The target is a DED domain-containing protein from Didymodactylos carnosus, possibly a single domain of it.

Target sequence: MANINFKLRALLLDIENQLSDSNITDLCFLLGDDVPRRVLDACKKDQSMREVWETLFSCRKITPDNVTYLIERFEQINRMDLAARLRQFCHIPFSSTVSTVPTRTPSSPARATTTNELFYQRNPPNSS

Starting minibinder sequence: MMMQMMQRQQRMQERIEHIELMLEMMQMMQQWMQQMQQDEERARRMQGKGGGSGSRSERQKFLRRRKRKKRIFQQFLRLFMEFLAALL

Here is the predicted structure of the unmutated complex.
């Protein structure tokens, strides 16, 4: 789905902004089996993950449906915070997540009592 | 009648999702612009007091990070423009 691709790519850009120089170097070391050496060398020189991300998308190591490969690498460089962000991305159904989330707490029958609360405000009423 | 209402709800839901993603990306862009403005102010402070203490190494690190942030922001802007084009 096009929206989930944009959301993943936006997340990766924000994550890249949070990487230290040593994080990028360590990550390039861990990616050596799956990303061509030339791409990794350019990444370290320019401190830019752009070609690395594109390579990982091209070879399907990262997809909107599966970012586990990347989660593991962030854990290995001790960036558990970034790994958690990627886990949260995996758990969110993107085509409908935002519209579903506001209805989230069934244990909030107070929102159904919101019908009650609407009834309150409708008490001026009959006017809703 | 029920099927037509469900199809209309589905289309409205999709429009809402597109608008919400657009707003999220605009919020991220605003946060990025604020960071870049703060970095510009910090760069001015470091230059104005650049005769102070062995901060040349710190200034070089800061300028490199700022250059990287600018590149990432340009990529974000391109991604956002691609998103908007896909909506049209």
């Amino acid at each position: 789905m096009a929206n989930i691709n944009f959301k993943l790519r936006a997340l990766l850009l924000d994550i890249e902004n949070q990487l230290s120089d040593s994080n990028i170097t360590d990550l390039c070391f861990l990616l050596g089996d799956d990303v061509p050496r030339r791409v990794l060398d350019a990444c370290k020189k320019d401190q830019s993950m752009r070609e690395v991300w594109e390579t990982l998308f091209s070879c399907r190591k990262i997809t909107p449906d599966n970012v586990t490969y990347l989660i593991e690498r962030f854990e290995q460089i001790n960036r558990m915070d970034l790994a958690a962000r990627l886990r949260q991305f995996c758990h969110i159904p993107f085509s409908s997540t935002v519209s579903t989330v506001p209805t989230r707490t069934p244990s909030s029958p107070a929102r159904a009592t919101t019908t009650n609360e609407l009834f309150y405000q409708r008490n001026p009423p009959n006017s809703s | 009648m029920m099927m037509q209402m469900m199809q209309r709800q589905q289309r409205m839901q999709e429009r809402i999702e597109h608008i919400e993603l657009m707003l999220e990306m605009m919020q991220m862009m605003q946060q990025w612009m604020q960071q870049m403005q703060q970095d510009e102010e910090r760069a001015r402070r470091m230059q104005g007091k650049g005769g102070g203490s062995g901060s040349r190494s710190e200034r070089q690190k800061f300028l490199r990070r700022r250059k990287r942030k600018k590149r990432i922001f340009q990529q974000f802007l391109r991604l956002f423009m691609e998103f908007l084009a896909a909506l049209l």

All structures and effects on binding described here are computed predictions, not measurements.

Glu24→Asp, in the first helix of the binder, leaves predicted binding essentially unchanged. Glu24 forms a salt bridge with target Lys7, whereas the shorter Asp makes no steady target contact, and binder Met28 also loses its packing on target Ala10. Neither interaction appears essential. The starting design remains the parent, the best design so far and the basis for the next change.

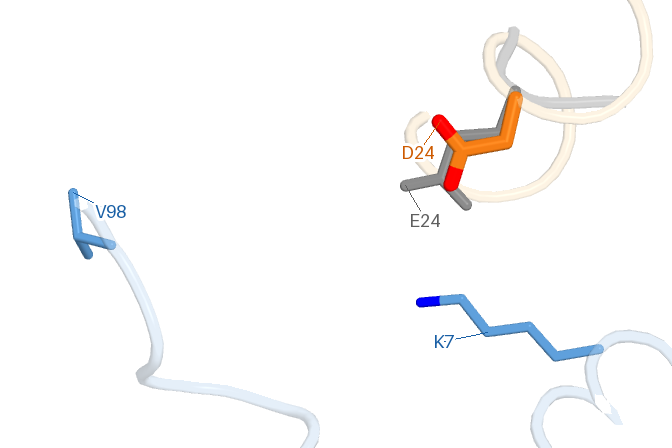
Glu24→Asp with target Lys7 and Val98; in the close-ups, the old side chain is gray, the new one orange and target residues blue. Only one of the repeated predictions is pictured each time, with dashes for its possible hydrogen bonds; only those that persist from model to model count as bonds in the text.

With Leu21→Phe, also in the first helix, computed binding goes down. Leu21 packs against target Asn3 and Lys7, while Phe contacts Phe6 and Lys7 instead, and binder Met28 again leaves target Ala10. A rigid aromatic ring may fit this site less well than a smaller aliphatic side chain, even with a target ring nearby. Leu21 is retained.

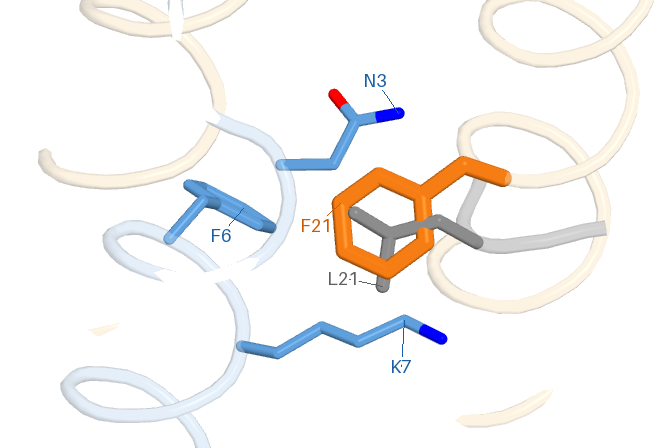
Leu21→Phe with target Asn3, Phe6 and Lys7.

The variant Glu17→Leu + Arg71→Leu + Phe83→Leu ranks lower than the parent. Binder Glu17 only grazes target Asn3, so little contact is lost there. In the second helix, Leu71 cannot reproduce the hydrogen bonds from Arg71 to the backbone of target Asp46 and Gln47. Leu83 still packs on target Phe6, but binder Ala86 loses that contact and Met28 leaves target Ala10. The lost hydrogen bonds and the smaller side chain at 83 are both plausible causes. None of the changes is kept.

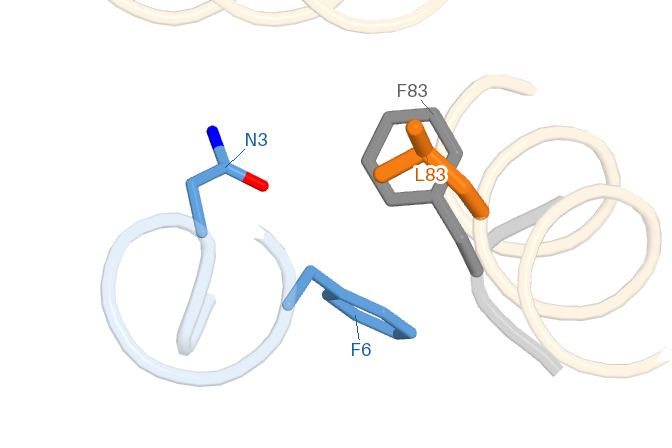
Phe83→Leu with target Asn3 and Phe6.

Arg71→Tyr + Glu82→Met + Phe83→Gly is predicted to bind much more weakly. Tyr71 gives up the backbone hydrogen bonds and only brushes target Arg50. Met82 packs on target Phe6 more fully than Glu did, but Gly83 has almost no contact with that ring, and binder Ala86 loses it. Binder Met25 replaces Met28 against target Ala10. Glycine both removes the aromatic side chain and tends to destabilize helices, although its effect cannot be separated from the others. The parent stands.

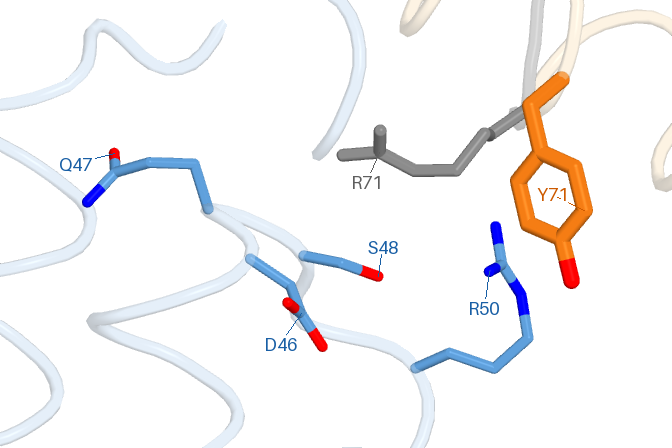
Arg71→Tyr with target Asp46, Gln47, Ser48 and Arg50.

Predicted binding is sharply reduced by Phe76→Gln. In the parent, this second-helix ring packs on target Ala10 and Leu13. Gln still touches Leu13 and hydrogen-bonds to the Ala10 backbone. Elsewhere, binder Met25 gains target Phe6 and Arg68 adds contacts with target Glu16 and Gln47, while Met28 leaves target Asp14 and Ala86 leaves target Phe6. The added contacts do not compensate, which suggests that the nonpolar Ala10 and Leu13 patch needs a large hydrophobic partner. Phe76 stays.

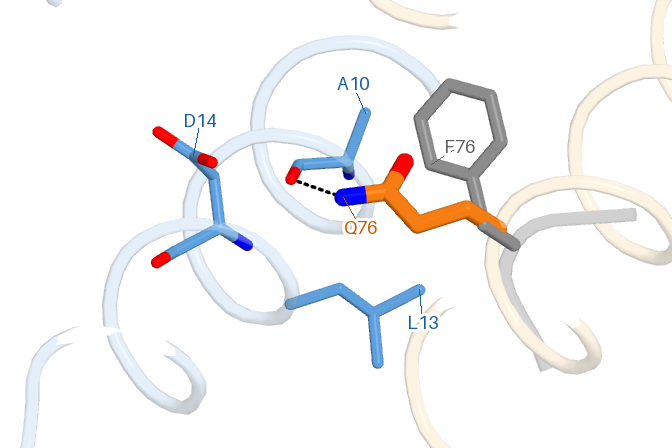
Phe76→Gln with target Ala10, Leu13 and Asp14.

Phe83→Trp ranks higher than the parent. The indole preserves the packing on target Phe6 and, unlike a phenyl ring, can donate a hydrogen bond, here to target Asn3. Binder Leu21, Met25 and Phe80 also come to pack on Phe6. Binder Met28, Trp32 and Ala86 lose their contacts with target Ala10, Asn17 and Phe6, respectively. The gain probably reflects the new hydrogen bond together with a fuller enclosure of Phe6 by both binder helices. This variant becomes the parent.

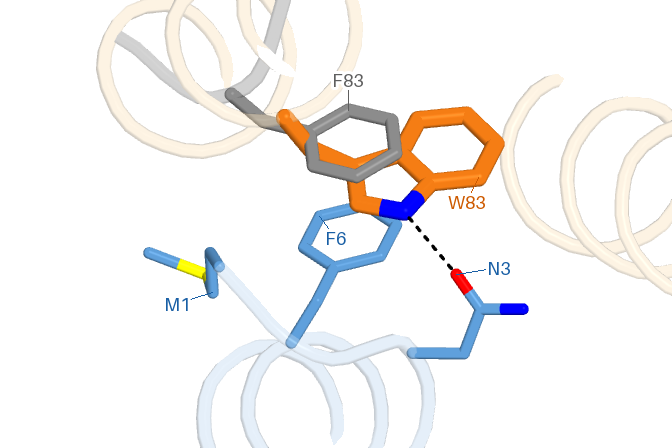
Phe83→Trp with target Met1, Asn3 and Phe6.

Gln30→Arg + Gln31→Asn + Met33→Gln makes no appreciable difference to predicted binding. These first-helix positions have no steady target contact before or after, so the added charge and polarity have no evident partner. The changes are not carried forward.

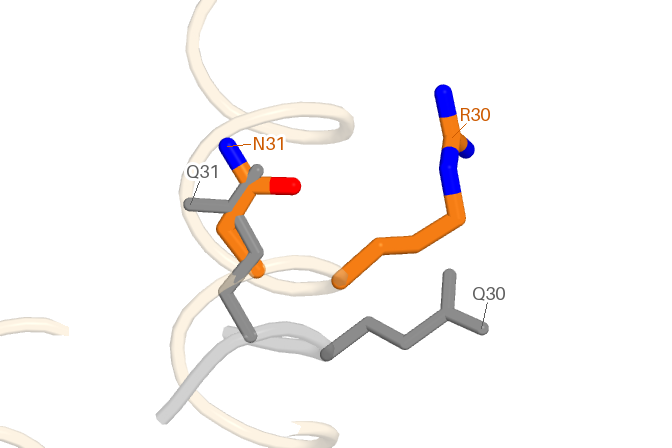
Gln30→Arg + Gln31→Asn, with no target residue close enough to be drawn.

With Ala86→Tyr, near the end of the second helix, the design ranks about level with the parent. Ala86 only just reaches target Met1, whereas Tyr packs on Met1 and Ala2. Chain ends are often mobile, which may explain why covering the target's N-terminus adds so little. Ala86 is retained.

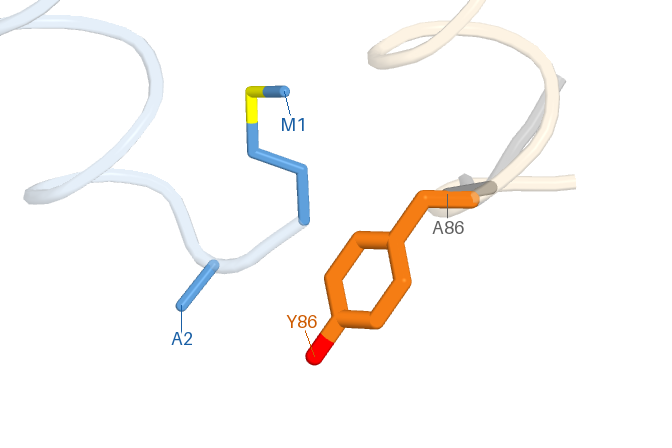
Ala86→Tyr with target Met1 and Ala2.

Computed binding holds steady with Gln27→Arg. Neither side chain makes a lasting target contact from this first-helix position. Binder Arg71 meanwhile trades its hydrogen bond to the target Asp46 backbone for packing on Ser48, suggesting some latitude in how it meets that loop. The parent is unchanged.

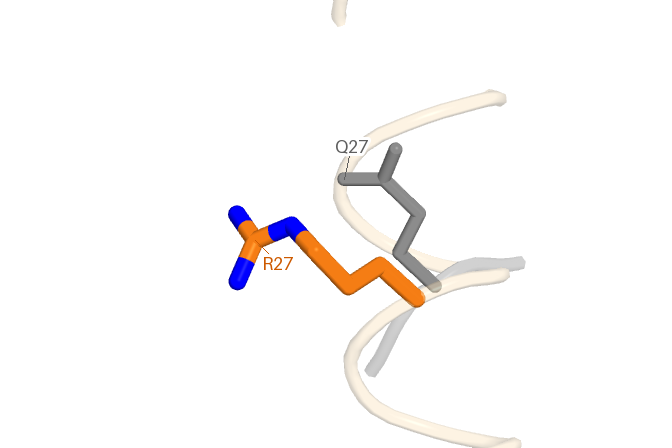
Gln27→Arg, with no target residue near enough to be shown.

Glu14→Gln likewise leaves predicted binding about the same. The change removes a negative charge from the binder's first helix, but neither residue engages the target consistently, and it is not adopted.

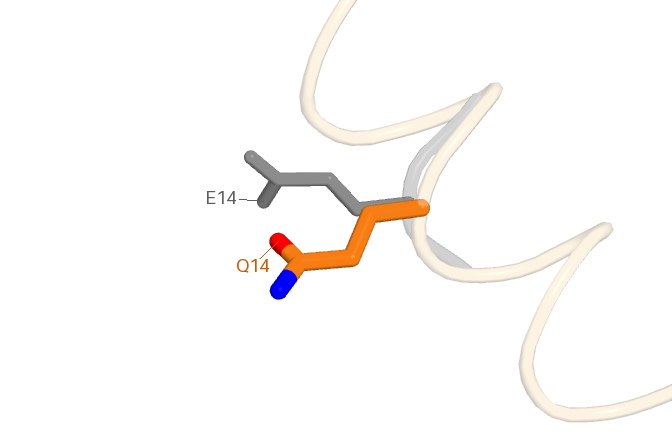
Glu14→Gln, with no target residue close enough to appear.

The Lys69→Arg variant ranks alongside the parent. Lys69, in the second helix, makes only glancing contact with target Asn17, and Arg packs against it. The charge is conserved, and the extra contact with a polar side chain seems to be worth little. Lys69 stays.

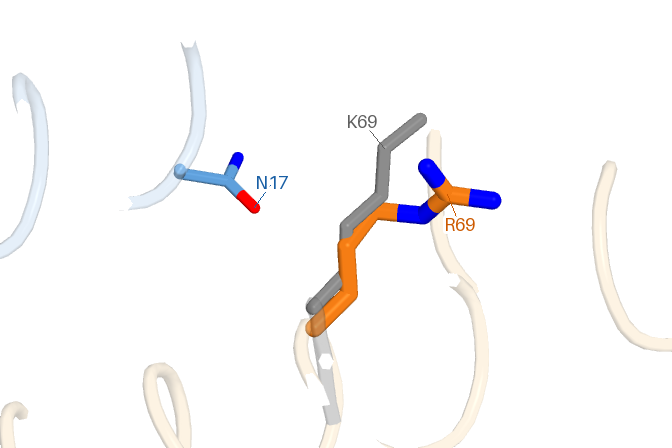
Lys69→Arg with target Asn17.

For Leu79→Ile, predicted binding is effectively unchanged. Leu79 reaches from the second helix to target Met1, Phe6, Arg9 and Ala10. Ile keeps Phe6 and Arg9 and exchanges the others for Leu13. Either aliphatic isomer appears able to cover this part of the target helix, and Leu79 remains in the parent.

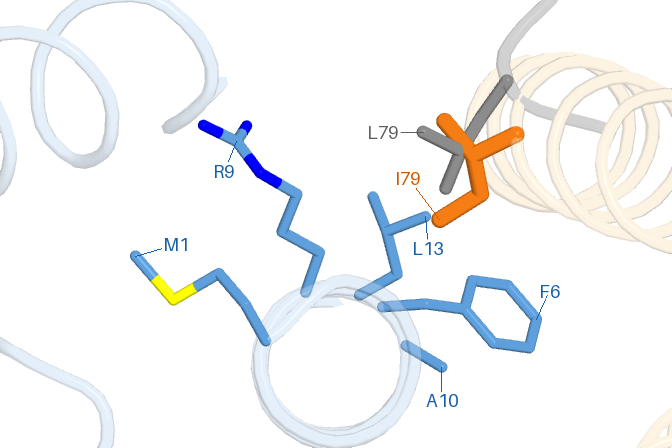
Leu79→Ile with target Met1, Phe6, Arg9, Ala10 and Leu13.

Ile72→Asn has no clear effect on computed binding. Ile72, in the second helix, packs on target Leu13, Glu16 and Asn17, while Asn keeps the Leu13 contact and hydrogen-bonds to Asn17. Binder Arg68 gains packing on target Glu16 but loses its salt bridge with Asp21, and binder Lys69 settles against target Asn17. Binder Phe76 and Leu79 release target Leu13 and Ala10, respectively. Position 72 faces both polar and nonpolar residues, so hydrogen bonding may offset the lost packing. Ile72 is kept.

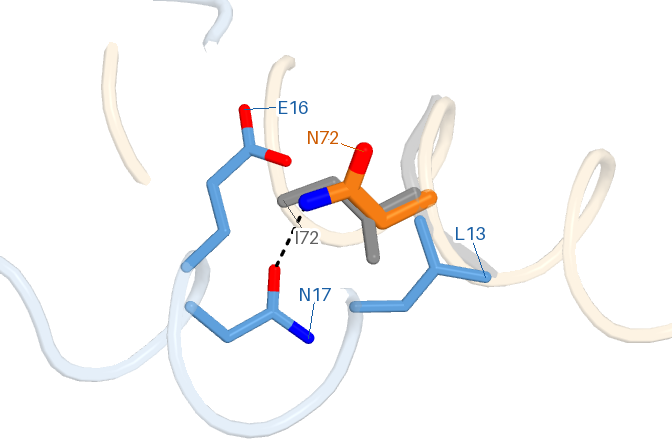
Ile72→Asn with target Leu13, Glu16 and Asn17, the old binder superimposed on the new pose.

Leu21→Phe + Arg68→Leu + Leu79→Ile ranks far lower. The binder cannot be placed reliably on the target, so only the parent's contacts can be interpreted. There, Leu21 and Leu79 both touch target Phe6, and Arg68, in the second helix, hydrogen-bonds to the target Leu19 backbone, pairs with Asp21 and packs on Gln47. Leucine can supply neither the hydrogen bond nor the charge. Phe21 alone was unfavorable in the starting design and Ile79 alone was neutral, so the loss of Arg68 may compound a poor fit at 21. The variant is discarded.

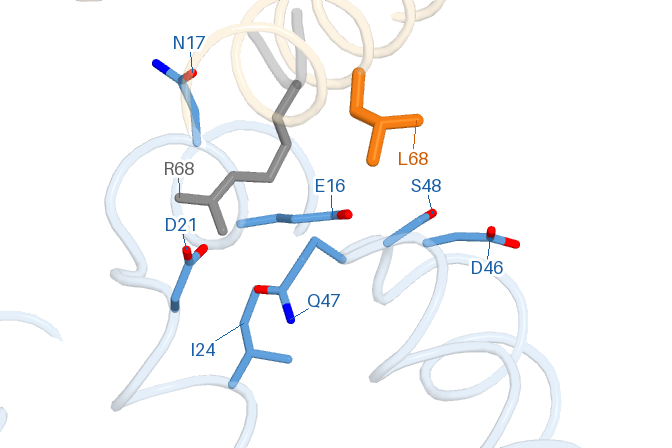
Arg68→Leu with target Glu16, Asn17, Asp21, Ile24, Asp46, Gln47 and Ser48.

Leu21→Ile + Gln27→Arg + Trp32→Met, all in the first helix, is predicted to bind more tightly. Ile21 keeps the packing of Leu on target Asn3, Phe6 and Lys7, and Arg27 stays clear of the target. Trp32 packs on target Leu13 and Asp14 and hydrogen-bonds to Asp14, whereas Met retains only the packing on Asp14. Binder Gln35 gains a hydrogen bond to target Asn17, while the Glu24 salt bridge to target Lys7 and the Arg71 hydrogen bond to target Asp46 disappear.

The contacts do not readily explain the improvement. Arg27 alone was neutral, which points toward Ile21, Met32 or the combination; the slimmer Met might, for example, let the helix settle differently. All three changes pass into the new parent.

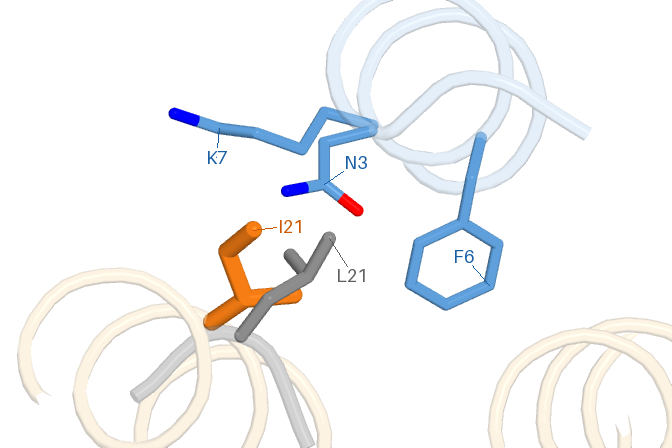
Leu21→Ile with target Asn3, Phe6 and Lys7.

Computed binding goes down steeply with Glu24→Asp + Gln30→Arg + Ile72→Ala. Binder positions 24 and 30 make no steady target contact in either design. Ala72 loses the packing of Ile on target Glu16 and Asn17 and scarcely reaches Leu13. Since Asp24 and Arg30 were tolerated in earlier variants, Ala72 is the likeliest cause, though it is not isolated. Unlike Asn, alanine offers neither bulk nor a side-chain hydrogen bond. The parent is retained.

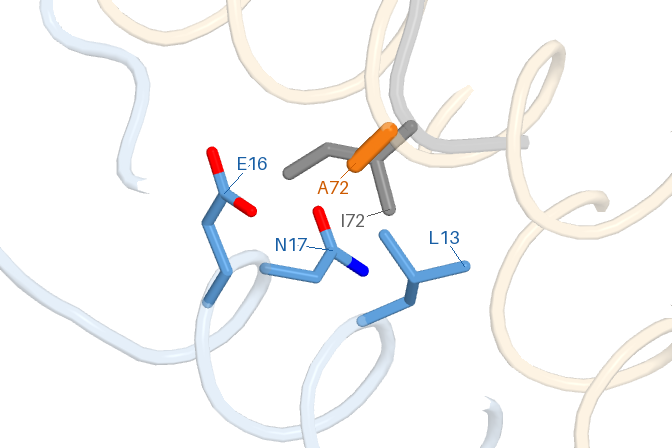
Ile72→Ala with target Leu13, Glu16 and Asn17.

Gln75→Arg + Glu82→Asp + Ala86→Tyr, all in the second helix, ranks about the same as the parent. Arg75 keeps the packing of Gln on target Leu13, adds Arg50 and forms a salt bridge with Glu16. Position 82 stays off the target, and Tyr86 reaches target Met1. Binder Arg65 gains hydrogen bonds to the backbone of target Asn17 and Leu19, as Arg68 does to that of Glu16. These largely polar gains may only repay the cost of displacing water, and the changes are not kept.

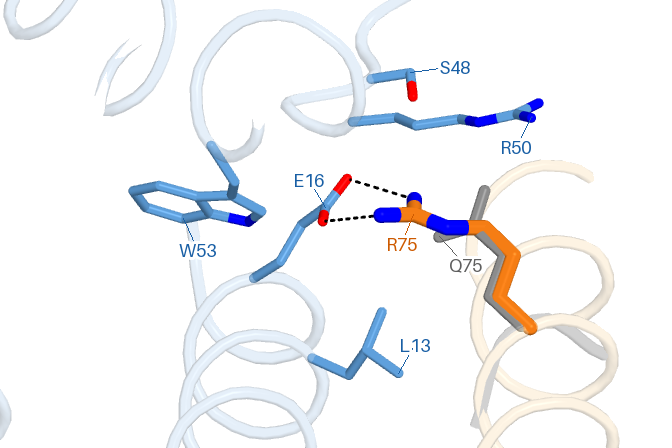
Gln75→Arg with target Leu13, Glu16, Ser48, Arg50 and Trp53, the old binder overlaid on the new pose.

Gln31→Asn on its own leaves predicted binding where it was. Neither amide contacts the target steadily. Binder Arg65 picks up a hydrogen bond to the target Leu19 backbone, without evident benefit, and Gln31 stays.

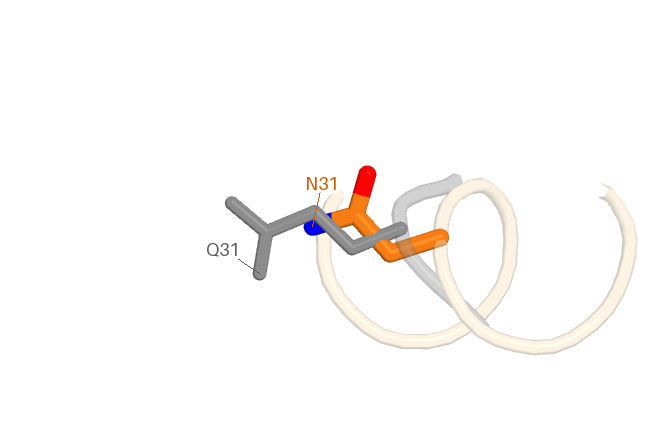
Gln31→Asn, with no target residue near enough to be drawn.

With Gln30→Arg alone, the ranking hardly moves. The position remains out of steady contact, although binder Arg68 adds a hydrogen bond to the target Glu16 backbone. This neutral result strengthens the inference that Ala72 drove the earlier loss. The change is not adopted.

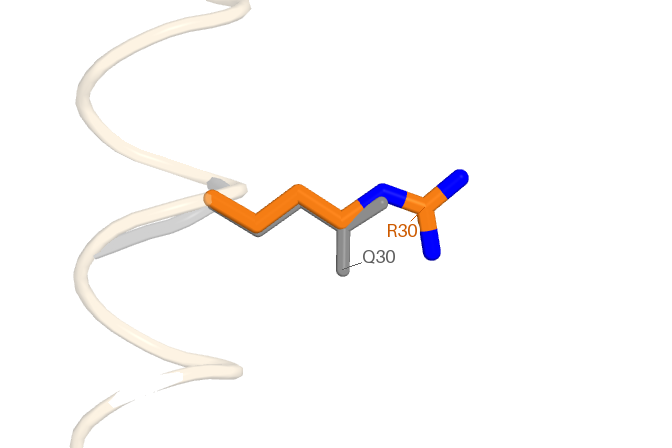
Gln30→Arg, with the old binder superimposed on the new pose and no target residue close enough to be shown.

The best design overall carries Leu21→Ile + Gln27→Arg + Trp32→Met + Phe83→Trp. It ranks far higher than the starting design, and its interface is predicted with confidence.

Final sequence: MMMQMMQRQQRMQERIEHIEIMLEMMRMMQQMMQQMQQDEERARRMQGKGGGSGSRSERQKFLRRRKRKKRIFQQFLRLFMEWLAALL

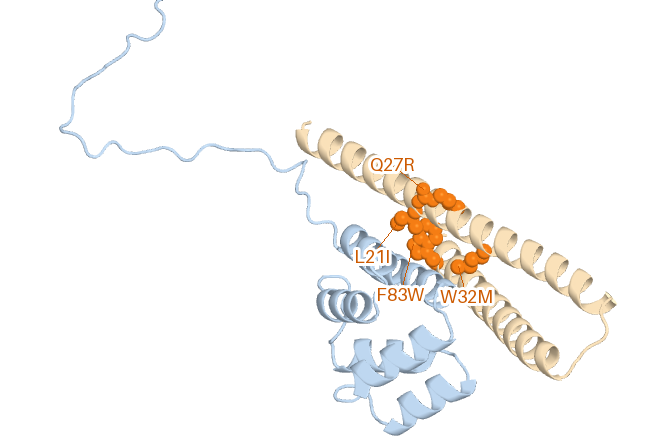
The whole final complex, with the target pale blue, the binder pale orange and side chains that differ from the start shown as orange spheres.

The predictions favor a binder whose two helices cover the target's helical stripe of Phe6, Ala10 and Leu13 with hydrophobic side chains. Binder Ile21, Met25, Leu79, Phe80 and Trp83 surround Phe6, and Phe76 covers Ala10 and Leu13. The clearest preferences are Trp at 83, which pairs aromatic packing with a hydrogen bond to target Asn3, and a large nonpolar residue at 76. Leu or Ile suits positions 21 and 79. Position 72 appears to need enough side chain to engage target Leu13 and Asn17, whether through Ile packing or an Asn hydrogen bond.

Polar contacts border this core, from binder His18 to target Asn3, Gln35 to Asn17 and Arg68 to the Leu19 backbone. Met32 rests on target Asp14, although its own contribution is unresolved. Arg68 and Arg71 are prudent to keep, with the caveat that they were replaced only alongside other changes.

The predictions argue against Gln at 76 and Phe at 21 and, less directly, against Ala at 72 or a smaller residue at 83. They show little to gain from extra peripheral salt bridges, from covering the target's N-terminus, or from changing binder positions 14, 27, 30, 31 and 33, which make no steady target contact.